# A nanobody against a DUF1659 protein from Savagea

The target is a DUF1659 domain-containing protein from Savagea.

Target sequence: MMQFHFKRQTLKCTYENGLNDEGKEVFRSKTYANVNPEADAKSLRQVANALFSLSERALFQVETSQTSEIY

Starting nanobody, numbered sequentially rather than by an antibody scheme: QVQLQESGGGLVQAGGSLRLSCAASERISSFFLMGWFRQGPGKEREFAAAILTIVGKTYYADSVKGRFTISRDNDKNTVYLQMNSLKPDDTAVYYCAATTRVSRRAIRSPSEYNYWGQGTQVTVSS

Predicted complex (target, then binder):
């Protein structure tokens, strides 16, 4: 029987990284590999918020990506 | 309700290695942090290592950095502490701890962890 088999999940946190020479906002990202696939969206957001809670760089966006093999 | 069970302690010669295990009674994704604290003879309980259970980021006390490695196995609901290059000063009772509090202050502070194991003795002889 064919099934989805989890391979990996990432959490990508995008944050503000100052202004460029033209005065436009620059963003950067930090990606965490090997995310526990059992974590729900609330937990992922809470972890992202905690990781950036003391940073001067504001958290802009939180994304997750899952990859599965089919067999 | 939540149970944490340590294993893997024992007697080892200086320079040796041990691997501690902490099995949780529920999915480790339900915790924000899991970690290891230790209490040597006549000393207060001190931070050794912690892991953010969802993203796998690790934290270490300066005294163990480079020698100890914390890791997790989500499928087995278990956190490990690999202890290499052991010294007599590493002799202590090692406690597994966990917390659901979402705070970076929780990482190194024993008062922020609300679930504790019974402890496992590690003795390092010269």
């Amino acid at each position: 029987m064919m099934q989805f088999h989890f391979k990996r999940q990432t959490l990508k946190c995008t944050y503000e990284n100052g202004l460029n020479d033209e005065g436009k906002e620059v963003f950067r990202s930090k990606t965490y590999a090997n995310v526990n696939p059992e974590a729900d969206a609330k937990s992922l957001r809470q972890v992202a918020n905690a990781l950036f809670s003391l940073s001067e760089r504001a958290l802009f966006q939180v994304e997750t990506s899952q990859t599965s093999e089919i067999y | 309700q939540v149970q944490l069970q340590e294993s893997g302690g024992g007697l080892v010669q200086a320079g040796g290695s041990l691997r501690l295990s902490c099995a949780a009674s529920e999915r480790i994704s339900s915790f924000f942090l899991m970690g290891w604290f230790r209490q040597g003879p006549g000393k207060e309980r001190e931070f050794a290592a912690a892991i953010l259970t969802i993203v796998g980021k690790t934290y270490y006390a300066d005294s163990v950095k480079g020698r100890f490695t914390i890791s997790r196995d989500n499928d087995k609901n278990t956190v490990y502490l690999q202890m290499n290059s052991l010294k007599p000063d590493d002799t202590a009772v090692y406690y597994c701890a966990a917390t659901t509090r979402v705070s970076r202050r929780a990482i190194r502070s024993p008062s922020e962890y609300n679930y504790w194991g019974q402890g496992t003795q590690v003795t390092v002889s010269s």

Every structure and binding outcome here is a computed prediction, and nothing has been measured.

## The CDR loops at the target's helix and E38

Round 1 makes the replacement Y59F in the binder's CDR2, and predicted binding is essentially unchanged. Y59 only grazes target L51, and F59 has no consistent contact with the target. The lost hydroxyl seems to matter little at this edge of the interface. The starting design stays.

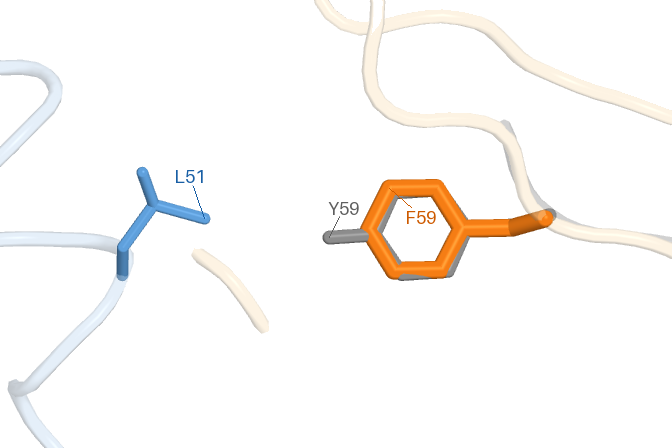
Y59F near target L51, with the old side chain in gray, the new one in orange and the target's residues in blue. Dashes in these pictures mark polar contacts in a single prediction; the text counts only contacts that most of the models share.

Round 2 tries V102Y in CDR3, which scores above the starting design. Valine rests against target Q46, while tyrosine touches both Q46 and V47 on the same helix. The larger ring probably helps by covering hydrophobic surface that valine cannot reach. Elsewhere, binder S29 trades its hydrogen bond to target E38 for a packing contact. Y102 is carried forward.

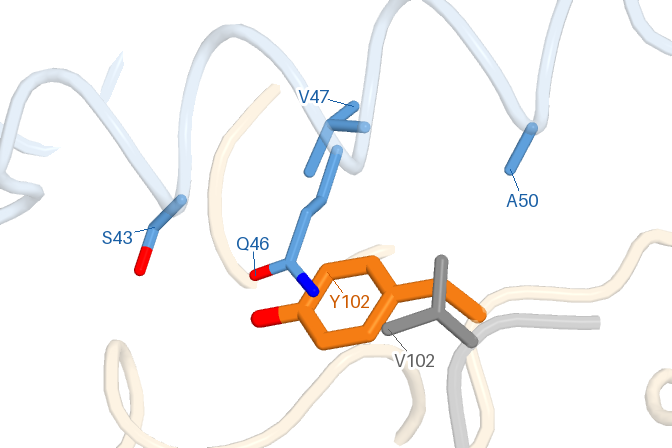
V102Y beside target S43, Q46, V47 and A50.

In round 3, R27N in CDR1 is predicted to destabilize the complex severely. R27 lies against target E38 and forms a salt bridge with it. Asparagine is shorter and uncharged, and the variant cannot be placed reliably on the target. The charge pair is therefore a likely anchor, and R27 stays.

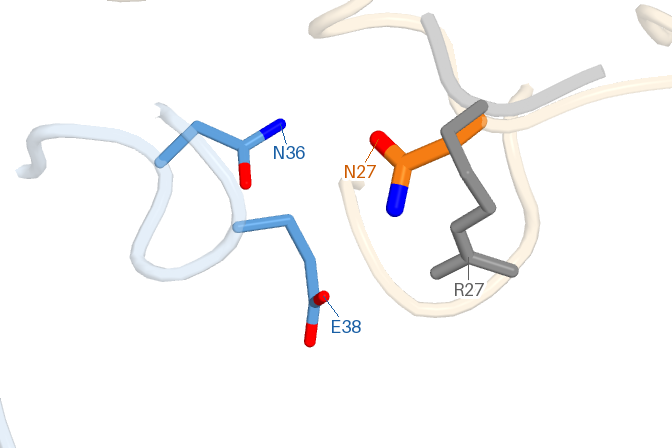
R27N near target N36 and E38.

Round 4 combines R104M and R105L in CDR3, and the predicted effect is positive. R104 sits against target A50 and L51 and hydrogen bonds to the L51 backbone, whereas M104 retains only the A50 contact. R105 just brushes target L54, but L105 settles against it. Nonpolar side chains plausibly suit this greasy patch at the helix end, although the round cannot divide the credit between them. Both join the best design so far.

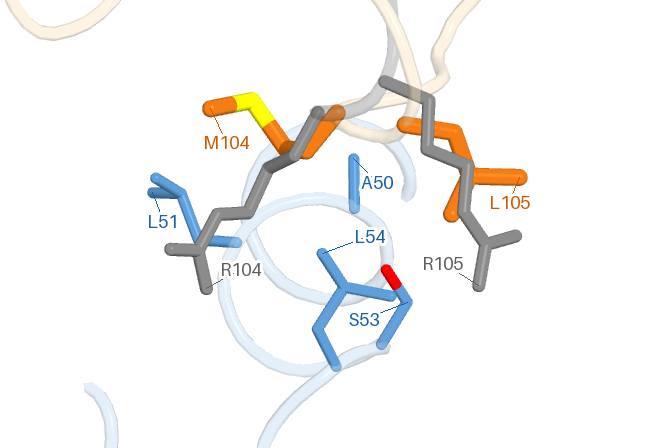
R104M and R105L beside target A50, L51, S53 and L54.

## Around target V47 and Y32

Round 5 pairs S29T in CDR1 with Y102F, and the variant scores far below the best design so far. S29 had been touching target E38, and Y102 the target's Q46 and V47. The variant has no dependable pose from which to read new contacts. Either threonine's added methyl or the loss of tyrosine's hydroxyl could be responsible, and neither replacement is kept.

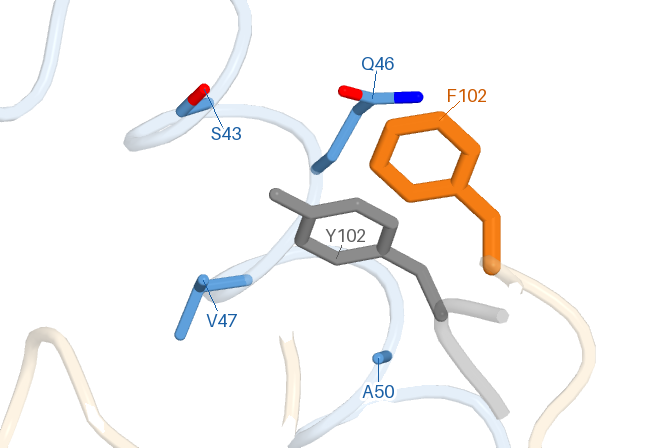
Y102F beside target S43, Q46, V47 and A50, with the variant laid onto the earlier design's pose.

With Y102E in round 6, predicted binding is weaker. Glutamate still meets target Q46 but loses V47, and binder S29 returns to hydrogen bonding with target E38 in place of packing. A carboxylate is probably a poor substitute for a ring beside a hydrophobic valine, so Y102 remains.

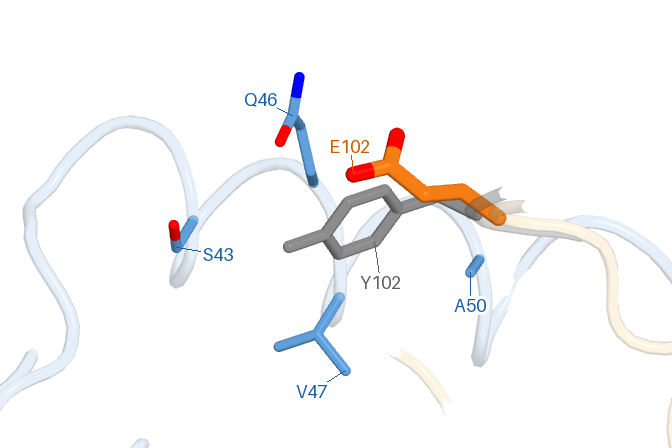
Y102E beside target S43, Q46, V47 and A50.

Round 7 introduces K57L in CDR2, and this design is predicted to bind more tightly. Lysine only skims target Y32 and L51, and in the starting complex it also lay near the like charge of target K30. Leucine fits against the Y32 ring, suggesting that this spot favors an uncharged, hydrophobic partner.

Other contacts shift too. Binder S29 gains target A39, and binder M104 takes up target L51 as binder L52 lets go of it. Framework D75 comes near target E38, a potentially unfavorable meeting of negative charges. L57 becomes part of the best design so far.

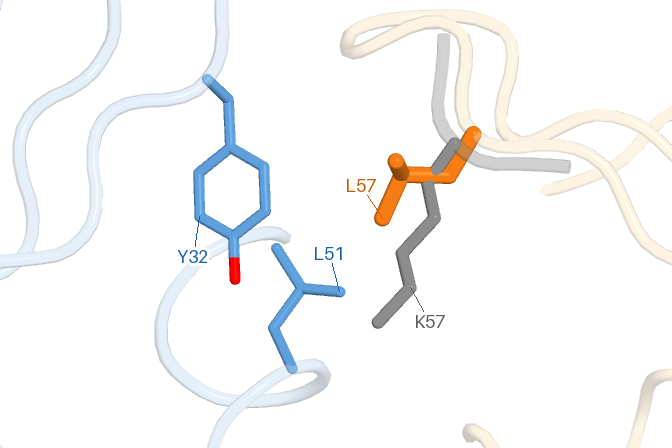
K57L beside target Y32 and L51.

For round 8, the binder's CDR1 receives F32Y, and the predicted effect is negative. F32 lies across target V47 and A50, but the tyrosine keeps only A50. Binder M104 picks up target L54, evidently without making up the difference. The extra hydroxyl may be hard to accommodate against this nonpolar surface, and F32 is retained.

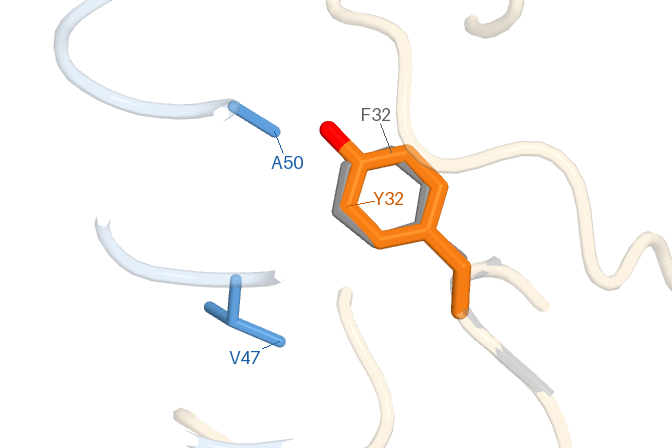
The binder's F32Y beside target V47 and A50.

## CDR2 and the contacts along the helix

Round 9 changes two neighbors in CDR2, I54T and V55W, and predicted binding is much weaker. Binder I54 makes a backbone-to-backbone hydrogen bond with target N36 and nestles against A39, S43 and V47. Binder V55 touches target Y32 and V47. The prediction finds no trustworthy arrangement for the variant. Threonine may be too polar for its site, or tryptophan too bulky, but the pair cannot be separated here. Both are dropped.

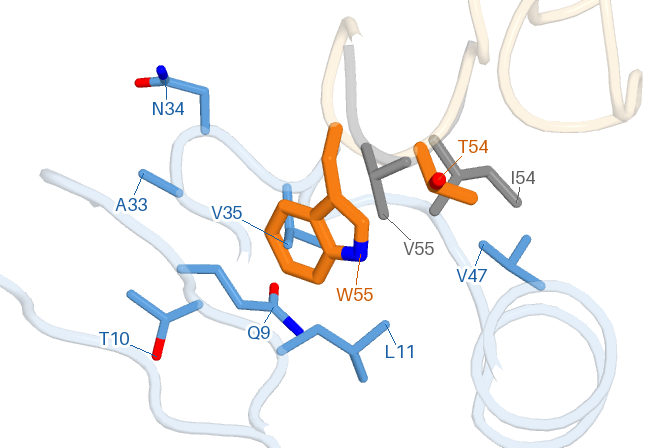
I54T and V55W near target L11, A33, N34, V35 and V47, with the variant laid onto the earlier design's pose.

Round 10 restores an arginine with M104R, and it scores below the best design so far. Like methionine, arginine contacts target A50 and L51, and it even regains the hydrogen bond to the L51 backbone. The cost of putting a charged group against nonpolar residues may outweigh that bond. Because L105 is unchanged, this round shows that methionine is preferred in its own right, and M104 stays.

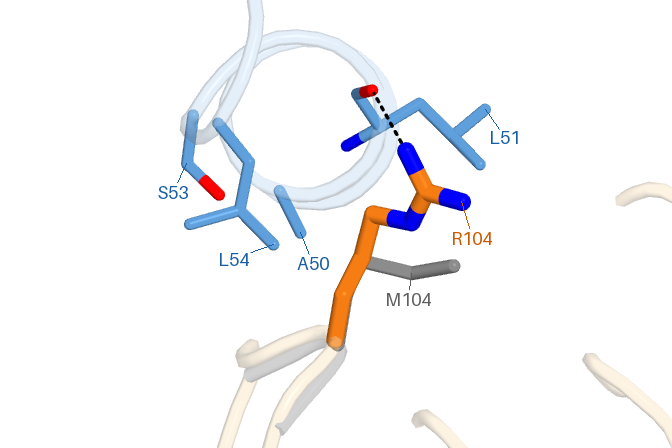
M104R beside target A50, L51, S53 and L54.

Together, L57A and Y102L in round 11 are predicted to destabilize the complex considerably. A57 still touches target Y32, though with a much smaller side chain, and L102 holds target Q46 but not V47. Binder S29 gives up its packing with target E38 and A39 for a hydrogen bond to E38. Binder I54 loses target S43, while binder L52 regains target L51. Shrinking both side chains probably loosens the fit, but each one's share is unknown. Neither is adopted.

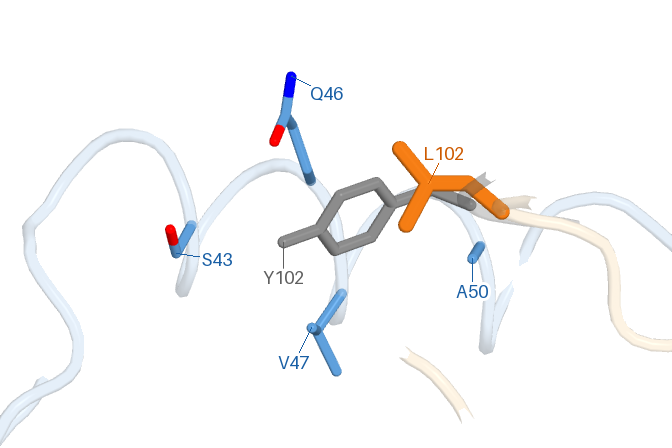
Y102L beside target S43, Q46, V47 and A50.

Round 12 tests F32L in the binder, which is predicted to bind far more weakly. Leucine touches target V47 and A50 just as phenylalanine does, so the local contacts do not explain the drop. Farther off, binder S29 loses target E38, and binder L52 replaces M104 against target L51. Taken with F32Y, this suggests a need for a flat, wholly nonpolar ring, perhaps to hold the surrounding loops in place. F32 stays.

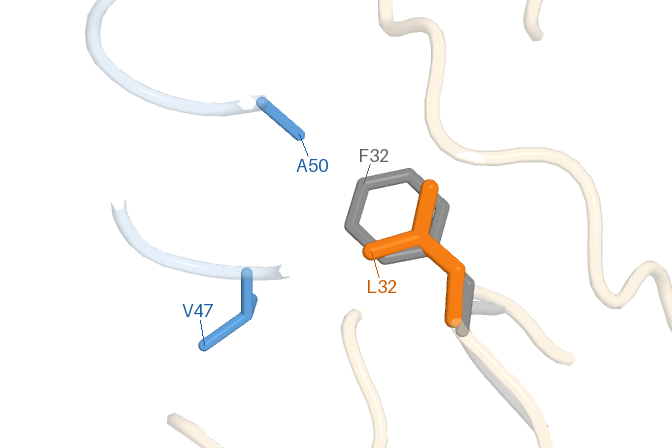
The binder's F32L beside target V47 and A50.

In round 13, I54G in CDR2 has a strongly negative predicted effect. Glycine removes the side chain that lay against target A39, S43 and V47, and no convincing pose emerges. It could in principle still make the backbone hydrogen bond to target N36, so the likelier causes are lost hydrophobic bulk and a floppier loop. Isoleucine is kept.

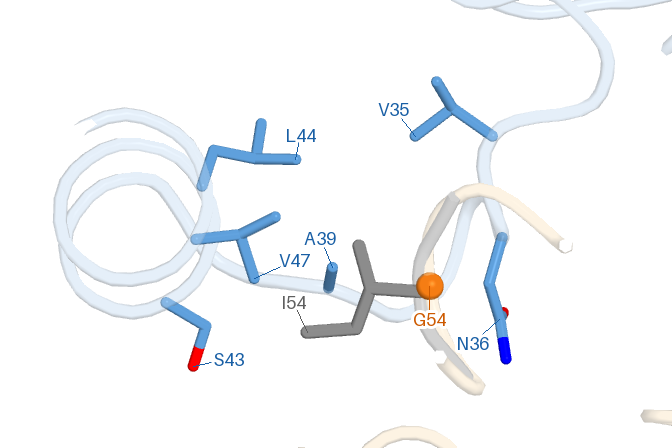
I54G near target V35, N36, A39, S43, L44 and V47, with the variant laid onto the earlier design's pose.

## From the target's E38 loop to the helix end

Round 14 brings S29E in CDR1 together with T53V in CDR2, and the variant scores far below the best design so far. S29 touched target E38 and A39, while T53 made only glancing contact with target N36. The binder now adopts a different pose, in which neither new residue holds a lasting contact. Repulsion between binder E29 and target E38 is a reasonable guess, but T53V may also contribute. Both are discarded.

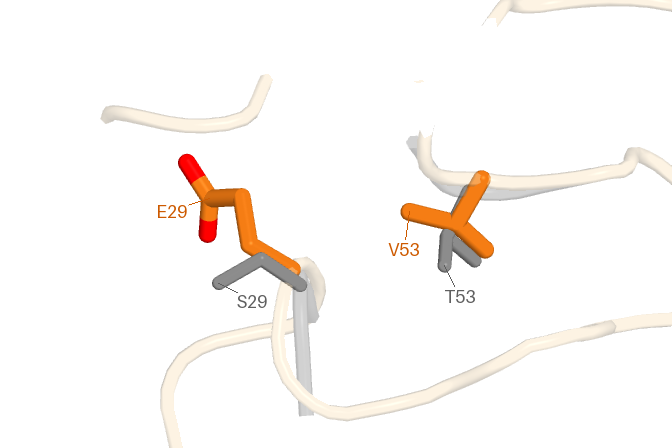
S29E and T53V, with the old binder laid onto the new pose and no target residue close enough to be drawn.

Round 15 tries Y102N, and predicted binding weakens. Where tyrosine lies against target Q46 and V47, asparagine merely grazes Q46 and A50. Binder S29 also loses target A39. A short polar side chain seems unable to cover this part of the helix, so Y102 stays.

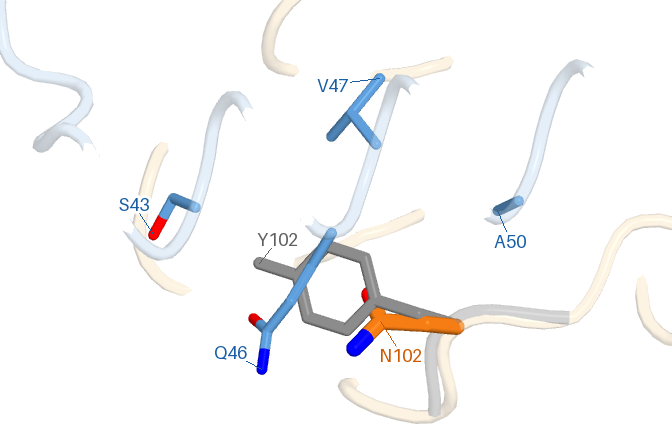
Y102N beside target S43, Q46, V47 and A50.

Y102T, in round 16, is predicted to destabilize the complex. Threonine also makes only faint contact with target Q46 and A50, and binder S29 no longer rests against target E38 or A39. Tyrosine is retained. Every lone replacement of it has lost the V47 contact, which points to the reach of its ring as the useful feature.

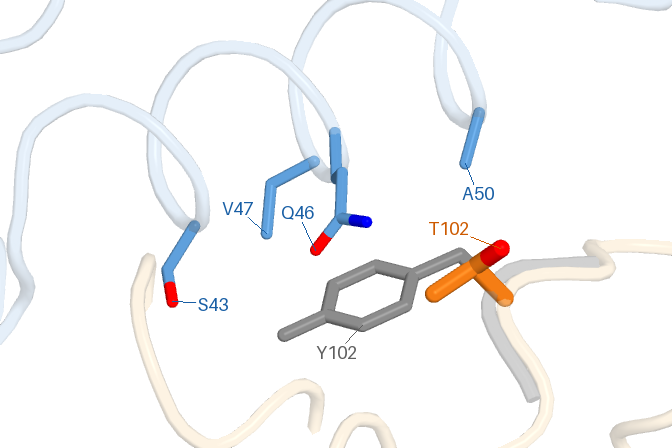
Y102T beside target S43, Q46, V47 and A50.

Round 17 makes M104A, and the predicted effect is negative. Methionine covers target A50 and L51, while alanine only brushes A50 and S53. Binder L52 recovers target L51, and binder S29 loses target A39. Read alongside M104R, this suggests that the position needs both length and nonpolar character. M104 is kept.

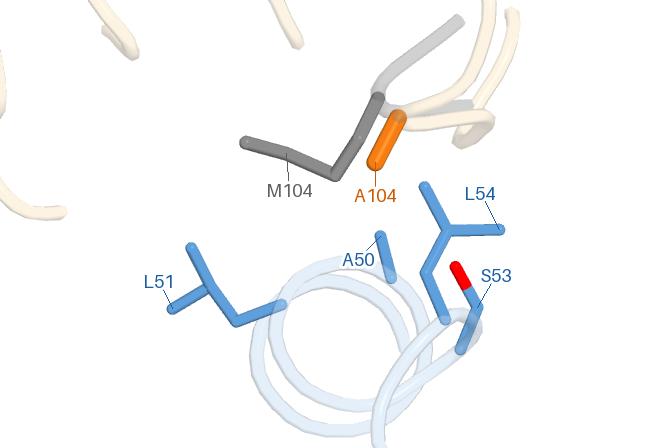
M104A beside target A50, L51, S53 and L54.

## The whole interface

The best design overall is the one from round 7, carrying K57L, V102Y, R104M and R105L. It scores far above the starting design, and its interface is predicted with confidence.

Final sequence: QVQLQESGGGLVQAGGSLRLSCAASERISSFFLMGWFRQGPGKEREFAAAILTIVGLTYYADSVKGRFTISRDNDKNTVYLQMNSLKPDDTAVYYCAATTRYSMLAIRSPSEYNYWGQGTQVTVSS

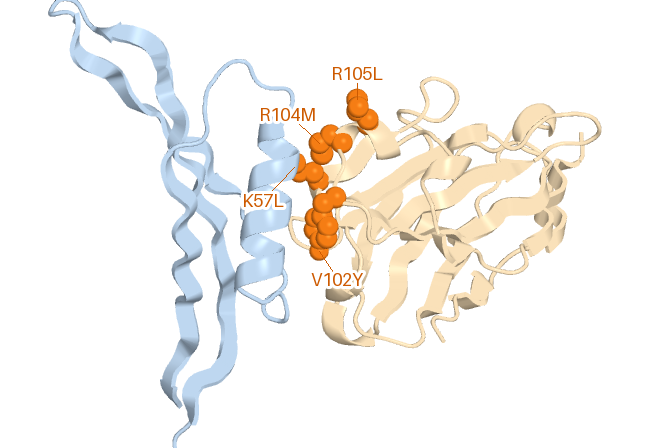
The final complex, with the target in pale blue, the binder in pale orange and the side chains that differ from the start as orange spheres.

The predictions favor hydrophobic cover for the target's helix, centered on V47, which binder F32, I54, V55 and Y102 all touch. On the binder, they favor phenylalanine at 32, a branched nonpolar residue at 54, tyrosine at 102 and a long nonpolar chain at 104, against target A50 and L51. Binder V55 and L57 give target Y32 aliphatic partners. L105 was never tested alone and is not among the final design's main contacts, so its role is less certain.

Polar contacts gather on the target's loop from N34 to E38. The predictions favor arginine at binder position 27 for the salt bridge to target E38, and serine at 29 was replaced only in pairs that fared badly. The backbone of binder I54 and framework N74 hydrogen bond to target N36, and framework R72 to the backbone of target N34, although the framework positions were never varied.

On the binder, the predictions argue against charged residues at 57, 102 and 104, small side chains at 54, 102 and 104, a hydroxyl or loss of the ring at 32, and removal of the positive charge facing target E38.